# Mutating a minibinder against a DUF4189 protein

The target is a DUF4189 domain-containing protein from Thiotrichales, possibly one domain of it.

Target sequence: MQKNNIPRRARFYLPIIISLVTIGLSVPLQANETPQLNSEQSAAKYAAVAYFCDQKRNTPPSDTCGIGYSNNHASREAAHQHALQKCGVSGCKVIAELTNACGVLAEVSDIWQYKGETLGYRWRAWSDQDDALKYPSLLDLEKVVLAFCDSFAQKKSGHMPGYTFKPCHIVESSCPTPVLSSEQ

Starting binder: KDDEKYLEILLEIFLELFDDFKIIEFEEDDDAIKIDLEDDDDDDEELRITIFLDPEELKLTIFFFKQKPGGGNPFLIGSVEIYLVDDDDERRR

In silico complex, binder last:
């Protein structure tokens, strides 16, 4: 929580106590939409985020989690298809949609040792439509998403026993129109 | 192997991660535990966290949702996965 030029929505305060008896479930996000046919030249540009992380007990964690972001498509169907393709696992579902908006995806992953065991983590964050409207400059949007991701990675991983902070990095960022999307 | 030990480690990590958070609202829905965070710096957005602990896969998964005050569908904006790397083959890389 260093010096913040970023909206305070990136801060999180959450005390949670859960029972070991609780059974993990799959992510219940469902984004079914009626397909539309739009002109590809001057119409709205669409983007999507697809995600899946298998909660079923038979499936190894590292091979069953995917995320895909794809922007600058002429139709919702194309955005969905490319996001699902990038997500790359059979359970992927579209979980967010963007229209005429920049999008940013950031992440960090690492492993560490605790009580003789090797632990891993994978941390991901992305912008939504509202973030893109509030921060129309791609550089500002990147700062917001990194601050959100670093807030979790730094705050959460700083509390993880034996762990040393590793900052998030941008995996993908782009805008749908001829904007400064390649400026970075 | 000793699943009980691994689950204890994950529970310790979970408690450390959320030791200093305050529960604003607690919901159980479809075997998921959902907790609303205090949103003190923006007028209309609420961060919602859904936590899954998989005792068989020894994995803790956390999802972060943004919810608009008008009651629309929550939007997933981030996720964390914490897991034990204890396959016999993982250490030979």
């Amino acid at each position: 929580m260093q010096k913040n030029n970023i909206p305070r929505r990136a801060r999180f305060y959450l005390p949670i106590i859960i029972s070991l008896v609780t059974i993990g479930l799959s992510v219940p996000l469902q984004a079914n939409e009626t397909p539309q046919l739009n002109s590809e030249q001057s119409a709205a540009k669409y983007a999507a985020v697809a995600y899946f992380c298998d909660q079923k007990r038979n499936t190894p964690p590292s091979d069953t989690c995917g995320i895909g972001y794809s922007n600058n498509h002429a139709s919702r169907e194309a955005a969905h298809q490319h996001a699902l393709q990038k997500c790359g696992v059979s359970g992927c579902k579209v979980i967010a949609e963007l229209t005429n908006a920049c999008g940013v995806l950031a992440e960090v992953s690492d492993i560490w040792q605790y009580k003789g065991e090797t632990l891993g983590y994978r941390w991901r964050a992305w912008s939504d439509q509202d973030d893109a409207l509030k921060y129309p400059s791609l550089l500002d949007l990147e700062k917001v998403v990194l601050a959100f991701c670093d807030s979790f990675a730094q705050k959460k991983s700083g509390h993880m026993p034996g762990y040393t902070f590793k900052p998030c990095h941008i995996v993908e960022s782009s805008c749908p129109t001829p904007v400064l999307s390649s400026e970075q | 192997k000793d699943d009980e030990k691994y689950l204890e480690i994950l529970l310790e990590i979970f408690l450390e991660l959320f030791d200093d958070f305050k529960i604003i609202e607690f919901e159980e829905d479809d075997d998921a535990i959902k907790i609303d965070l205090e949103d003190d710096d923006d007028d209309d957005e609420e961060l919602r966290i859904t936590i899954f602990l998989d005792p068989e896969e020894l994995k803790l998964t956390i999802f972060f949702f943004k919810q608009k005050p008008g009651g629309g569908n929550p939007f997933l904006i981030g996720s964390v996965e914490i897991y034990l790397v204890d396959d016999d083959d993982e250490r030979r890389r």

None of these binders has been made or tested; all structures and binding effects are predictions.

## Leu11Ile, Asp20Glu and Glu56Ser

Problem: Do these mutations improve recognition of the target?

Solution: No; predicted recognition is about the same, so the starting binder remains the parent. The longer Glu20 reaches target Lys156, but Ile11 and Ser56 make no steady target contact.

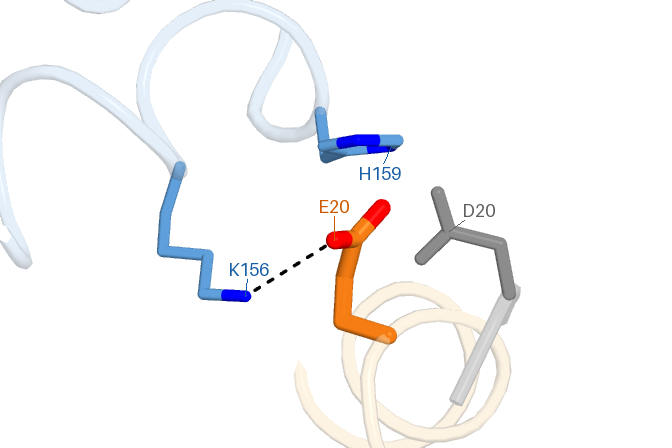
Asp20Glu near target Lys156 and His159, with the old binder overlaid on the new pose (old side chain gray, new orange, target residues blue). Here and below, any dashes link polar atoms that lie close in one sampled model; a bond that most other predictions lack is treated as absent in the text.

## Leu17Ser, Leu76Tyr and Gly78Trp

Problem: Determine whether binding rises after these mutations.

Solution: No, predicted binding falls sharply, and the design cannot be placed reliably on the target. In the parent, Leu17 rests against target Lys156 and Met160, and Leu76 against Tyr51, Ile95 and Trp126. Lost packing or crowding by the new rings could be responsible.

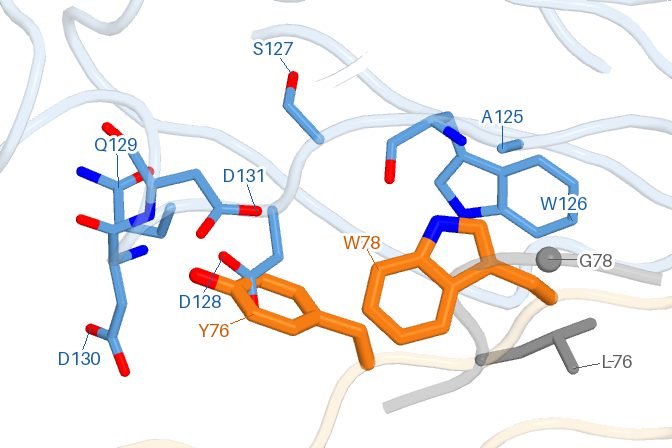
Leu76Tyr and Gly78Trp, overlaid on the parent's pose, beside target Ala125 through Asp131.

## Ser79Trp, Ile82Gln and Tyr83His

Problem: Describe how this design binds compared with the parent.

Solution: It is predicted to bind more weakly. All three mutations lie in strand 5, which pairs with a target strand. Trp79 adds packing on target Arg122 and Arg124 but loses serine's hydrogen bond to Tyr51. The smaller His83 no longer packs against target Tyr121, while Gln82 remains peripheral.

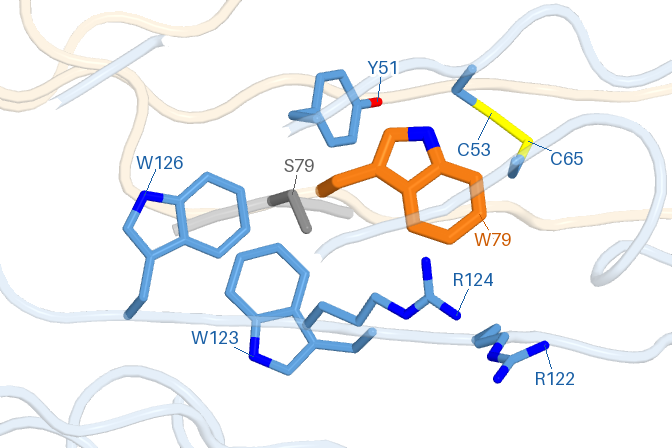
Ser79Trp among target Tyr51, Arg122 and Arg124.

## Val80Gly and Val85Leu

Problem: Does this pair improve recognition?

Solution: Yes, predicted recognition improves, and this design becomes the parent. Leu85, just past strand 5, keeps valine's contacts with target Thr118 and Leu119 and extends to hydrophobic Ile111. Gly80 gives up packing on target Trp123, which binder Leu17 now meets in a shifted pose. Either mutation could drive the gain.

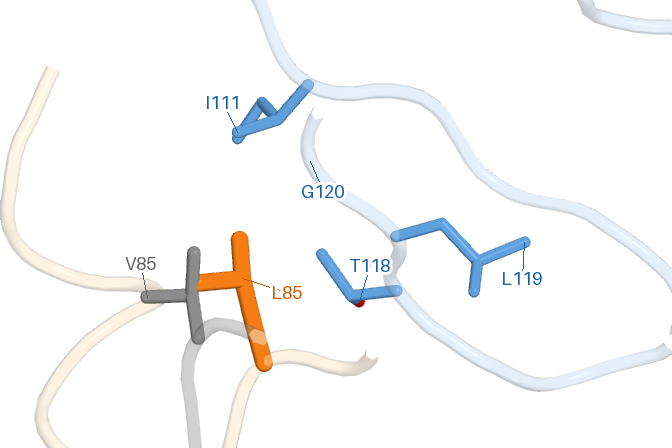
Val85Leu beside target Ile111, Thr118 and Leu119.

## Ser79Val and Glu90Lys

Problem: Determine whether these mutations raise binding.

Solution: No, predicted binding stays flat. Val79 trades a hydrogen bond to target Tyr51 for packing on Trp126 and keeps its backbone pairing with Arg124, so the hydroxyl seems dispensable. Binder position 90 has little target contact with either charge.

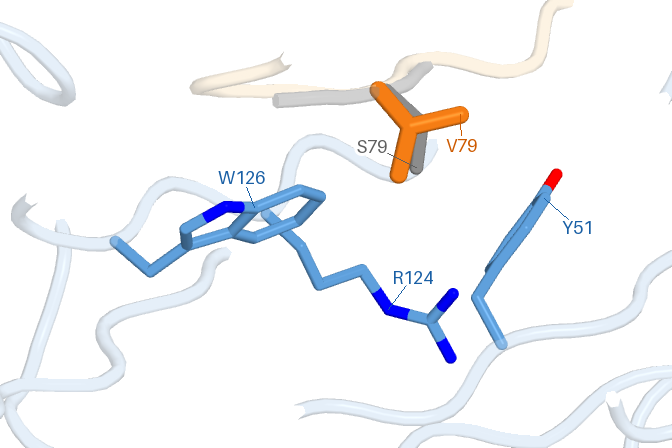
Ser79Val with target Tyr51, Arg124 and Trp126.

## Glu4Tyr and Glu12Gln

Problem: Describe how this design's binding compares with the parent's.

Solution: It is expected to bind about as well. In helix 1, Gln12 replaces a salt bridge to target Lys115 with a hydrogen bond and loses the bond to Tyr114, suggesting that the charge is optional. Binder position 4 stays clear of the target.

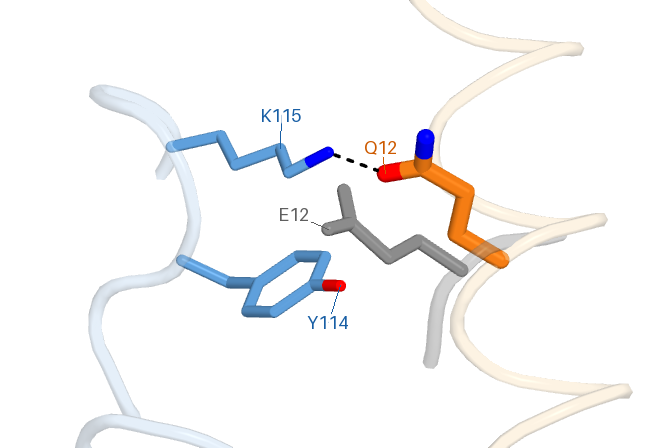
Glu12Gln beside target Tyr114 and Lys115.

## Phe63Val and Glu90Leu

Problem: Do these mutations confer better recognition?

Solution: No, predicted recognition worsens. Phe63, in strand 4, packs against target Tyr51, which the shorter valine fails to reach. Leu90 gains contact with target Thr118, but that probably cannot replace the aromatic packing.

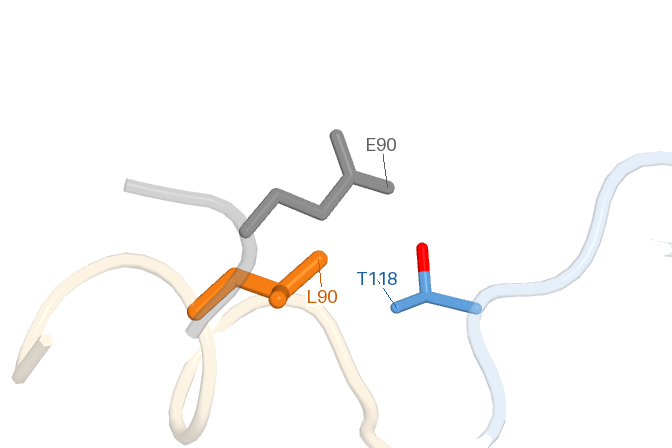
Glu90Leu next to target Thr118.

## Tyr6Gln and Ile33Phe

Problem: Determine whether binding rises with this pair.

Solution: No, predicted binding holds level. Gln6 lies against target Glu117, as tyrosine does, and adds a hydrogen bond, so this helix position appears not to need a ring. Binder position 33 has no steady target contact either way.

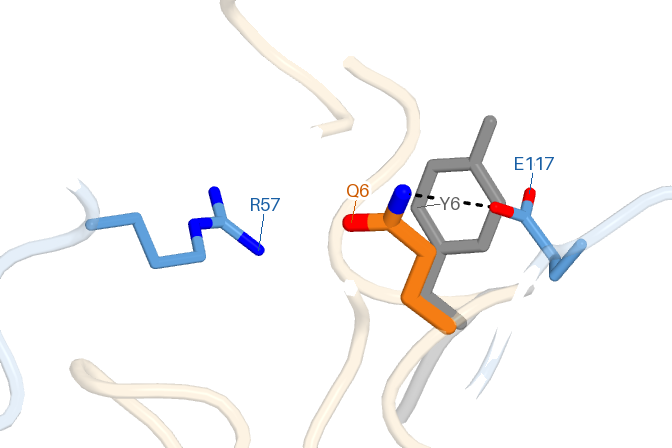
Tyr6Gln near target Arg57 and Glu117.

## Glu12Asp, Phe63Tyr and Tyr83Trp

Problem: Describe how this design binds relative to the parent.

Solution: It is predicted to bind more tightly and becomes the new parent. Asp12 preserves the bonds to target Tyr114 and Lys115, and Tyr63 still meets Tyr51. Trp83 keeps tyrosine's contacts, spreads onto target Pro61 and Arg122, and hydrogen-bonds to the Thr59 backbone. Neighboring binder Leu84 gains a backbone bond with target Asn58. The larger ring is a plausible cause, though it is never tried alone.

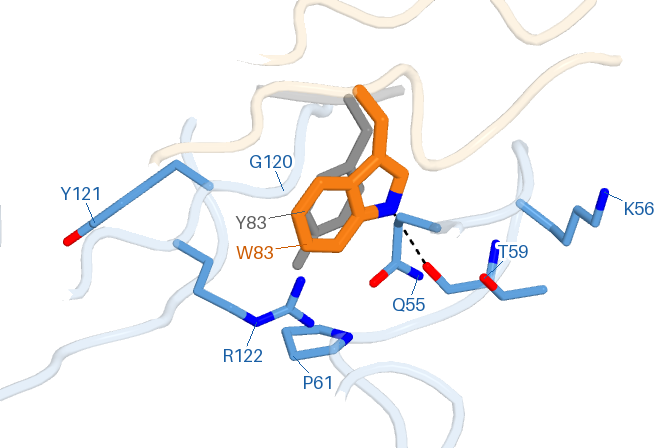
Tyr83Trp among target Gln55, Thr59, Pro61, Gly120, Tyr121 and Arg122.

## Ile49Val and Gly78Glu

Problem: Do these mutations improve recognition?

Solution: No; modelled recognition is essentially unchanged. Where glycine only grazes the target, Glu78 forms a salt bridge with Arg9, hydrogen-bonds to Trp123 and packs against Ala125 and Phe148. The shorter Val49, in strand 3, loses target Phe152. These effects may cancel.

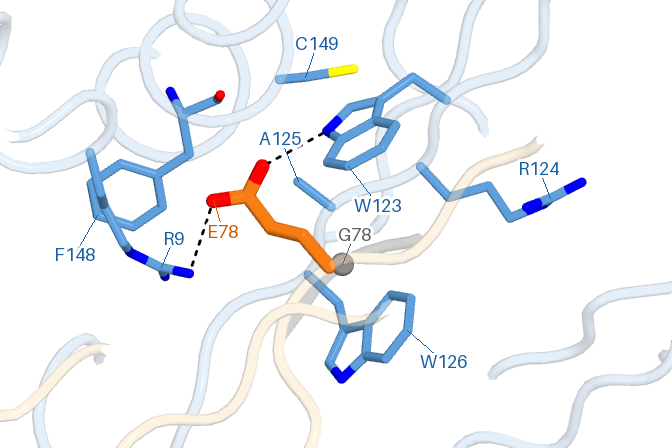
Gly78Glu with target Arg9, Trp123, Ala125 and Phe148.

## Leu10Met and Glu16Gln

Problem: Determine whether binding increases after these mutations.

Solution: No, it is predicted to fall. Gln16 keeps contact with target Met160 but exchanges His159 for a hydrogen bond to Tyr114. Met10, like leucine, only brushes target Leu119. The pose shifts, and salt bridges from binder Asp3 to target Arg57 and binder Lys59 to target Asp54 disappear, possibly explaining the drop.

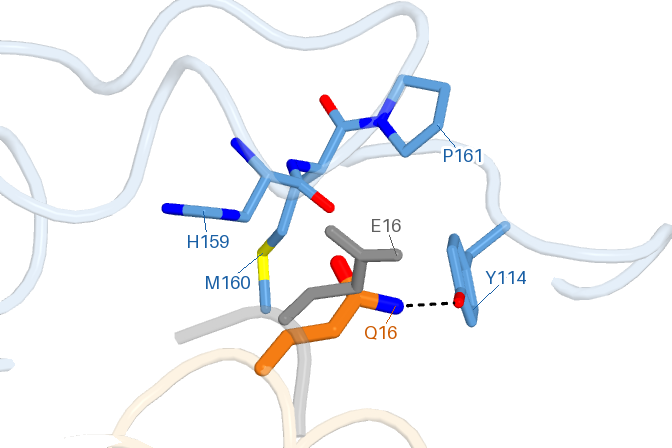
Glu16Gln near target Tyr114, His159 and Met160.

## Ile13Val and Leu17Gln

Problem: Describe this design's binding compared with the parent's.

Solution: It is expected to bind more weakly. Val13 retains target Trp112 and Tyr114 and adds Met160. Gln17 still meets target Trp123 and bonds to the Phe152 backbone, but a polar amide may suit this aromatic patch less well than leucine. Binder Trp83 and Leu84 also lose their bonds to target Thr59 and Asn58.

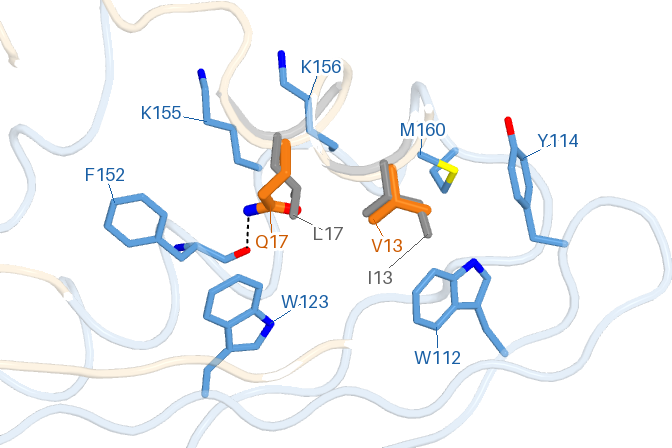
Leu17Gln and Ile13Val near target Trp112, Tyr114, Trp123 and Phe152, with the old binder overlaid on the new pose.

## Leu10Lys, Glu16Lys and Leu85Met

Problem: Does this combination improve recognition?

Solution: No, predicted recognition is far worse. Lys10 has no steady target contact, and Lys16 reverses a charge while leaving target His159 for Tyr114. Met85 keeps target Ile111, Thr118 and Leu119 and adds Gly120, but loses Asn58 and Thr59. These contacts alone do not explain so large a drop.

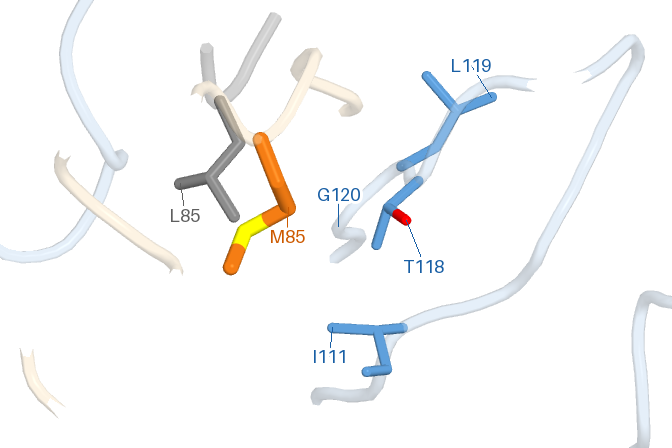
Leu85Met beside target Ile111, Thr118, Leu119 and Gly120, with the old binder overlaid on the new pose.

## Glu16Ala, Glu57Met and Lys66Arg

Problem: Determine whether these mutations strengthen binding.

Solution: No, computed binding falls. Ala16 still touches target His159 and Met160, and Arg66 keeps the salt bridges to Asp128 and Asp131. Met57 packs against target Arg57 and Asn58 but loses Lys56 and a bond to the Arg57 backbone. Removing an acid beside this basic loop may be costly, though binder position 16 loses one too.

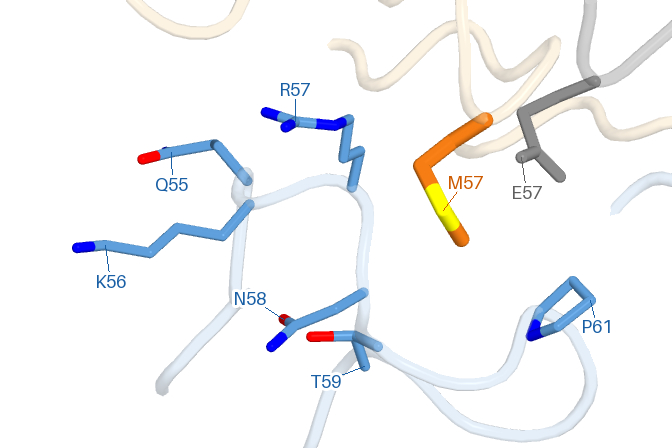
Glu57Met against target Lys56, Arg57 and Asn58.

## Leu47Asn, Gly78Ile and Leu85Tyr

Problem: Describe how this design compares with the parent in binding.

Solution: Its predicted binding is weaker. Ile78 gains target Phe148 and Phe152, but polar Asn47 loses Phe148, and binder Phe64 loses both Trp123 and Phe148. Tyr85, like methionine, misses target Asn58 and Thr59. The added hydrophobic packing may only displace existing contacts.

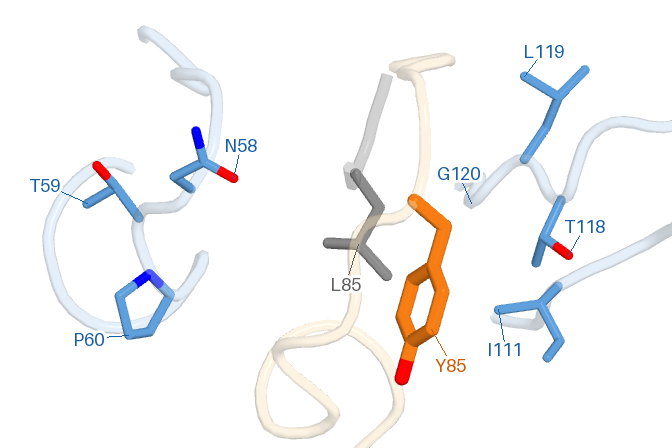
Leu85Tyr near target Asn58, Thr59, Ile111, Thr118 and Leu119.

## Asp12Tyr, Leu17Tyr and Glu56Gly

Problem: Do these mutations confer improved recognition?

Solution: No, recognition is predicted to worsen. Tyr12 gives up bonds to target Tyr114 and Lys115 for packing on Tyr114 and Met160 and a bond to the His159 backbone. Tyr17 extends from target Trp123 to Phe152 and Lys156, while Gly56 loses a bond to Arg57. The two bulky rings may unsettle helix 1, whose Asp3 and Ile9 lose contacts.

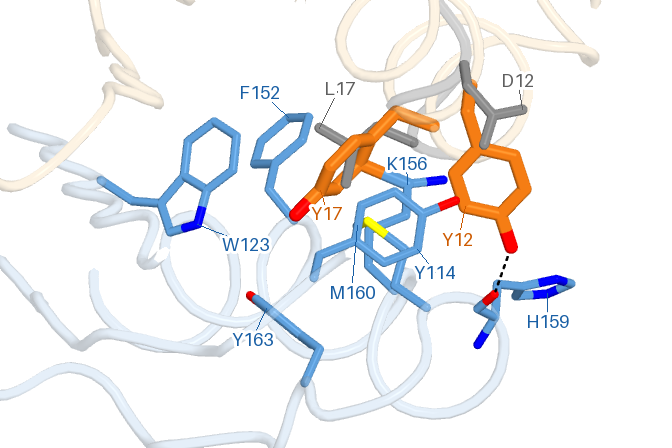
Leu17Tyr and Asp12Tyr among target Tyr114, Trp123, Phe152, Lys156, His159 and Met160.

## Leu47Tyr, Lys68His and Asp86Gln

Problem: Determine whether binding rises after these mutations.

Solution: No, modelled binding falls. Tyr47 loses leucine's contact with target Phe148, and the shorter, mostly neutral His68 loses the salt bridge to Asp130. Either loss could matter, while Gln86 stays at the interface's edge.

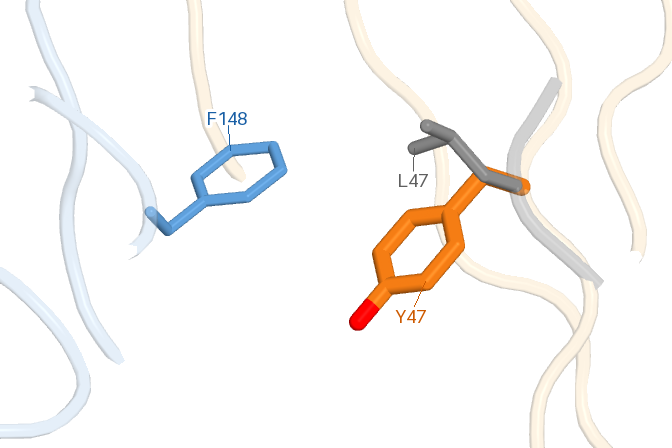
Leu47Tyr near target Phe148, with the old binder overlaid on the new pose.

## What the target wants from a binder

The best design carries Glu12Asp, Phe63Tyr, Val80Gly, Tyr83Trp and Val85Leu. It is predicted to bind far better than the starting binder, with a confidently modelled interface.

Final binder: KDDEKYLEILLDIFLELFDDFKIIEFEEDDDAIKIDLEDDDDDDEELRITIFLDPEELKLTIYFFKQKPGGGNPFLIGSGEIWLLDDDDERRR

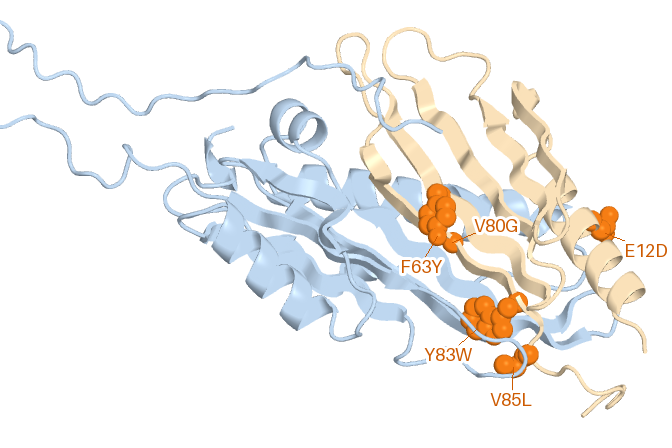
The final complex, with the target pale blue, the binder pale orange and the side chains that differ from the start as orange spheres.

The predictions favor an interface built on binder strand 5 and the residue just beyond it, pairing backbone to backbone with target Thr118 through Trp126. There they favor tryptophan at 83 and leucine at 85, both reaching the target loop around Thr59, alongside glycine at 80. Position 79 accepts serine or valine.

Hydrophobic packing supports this pairing: binder Leu17 on target Trp123, Leu47 on Phe148, Phe64 on both of those and Phe152, and an aromatic ring at 63 on Tyr51. Charges line the edges, with binder Lys66 and Lys68 facing target Asp128, Asp130 and Asp131, and binder Asp3 and Glu57 facing the basic loop around target Arg57. Binder positions 6 and 12 tolerate glutamine.

The predictions argue against replacing binder Glu16, Leu17, Leu47 or Leu85, shrinking the rings at 63 or 83, or putting bulky hydrophobic residues at 78 or tryptophan at 79. Each warning comes from combined mutations, so individual blame remains uncertain.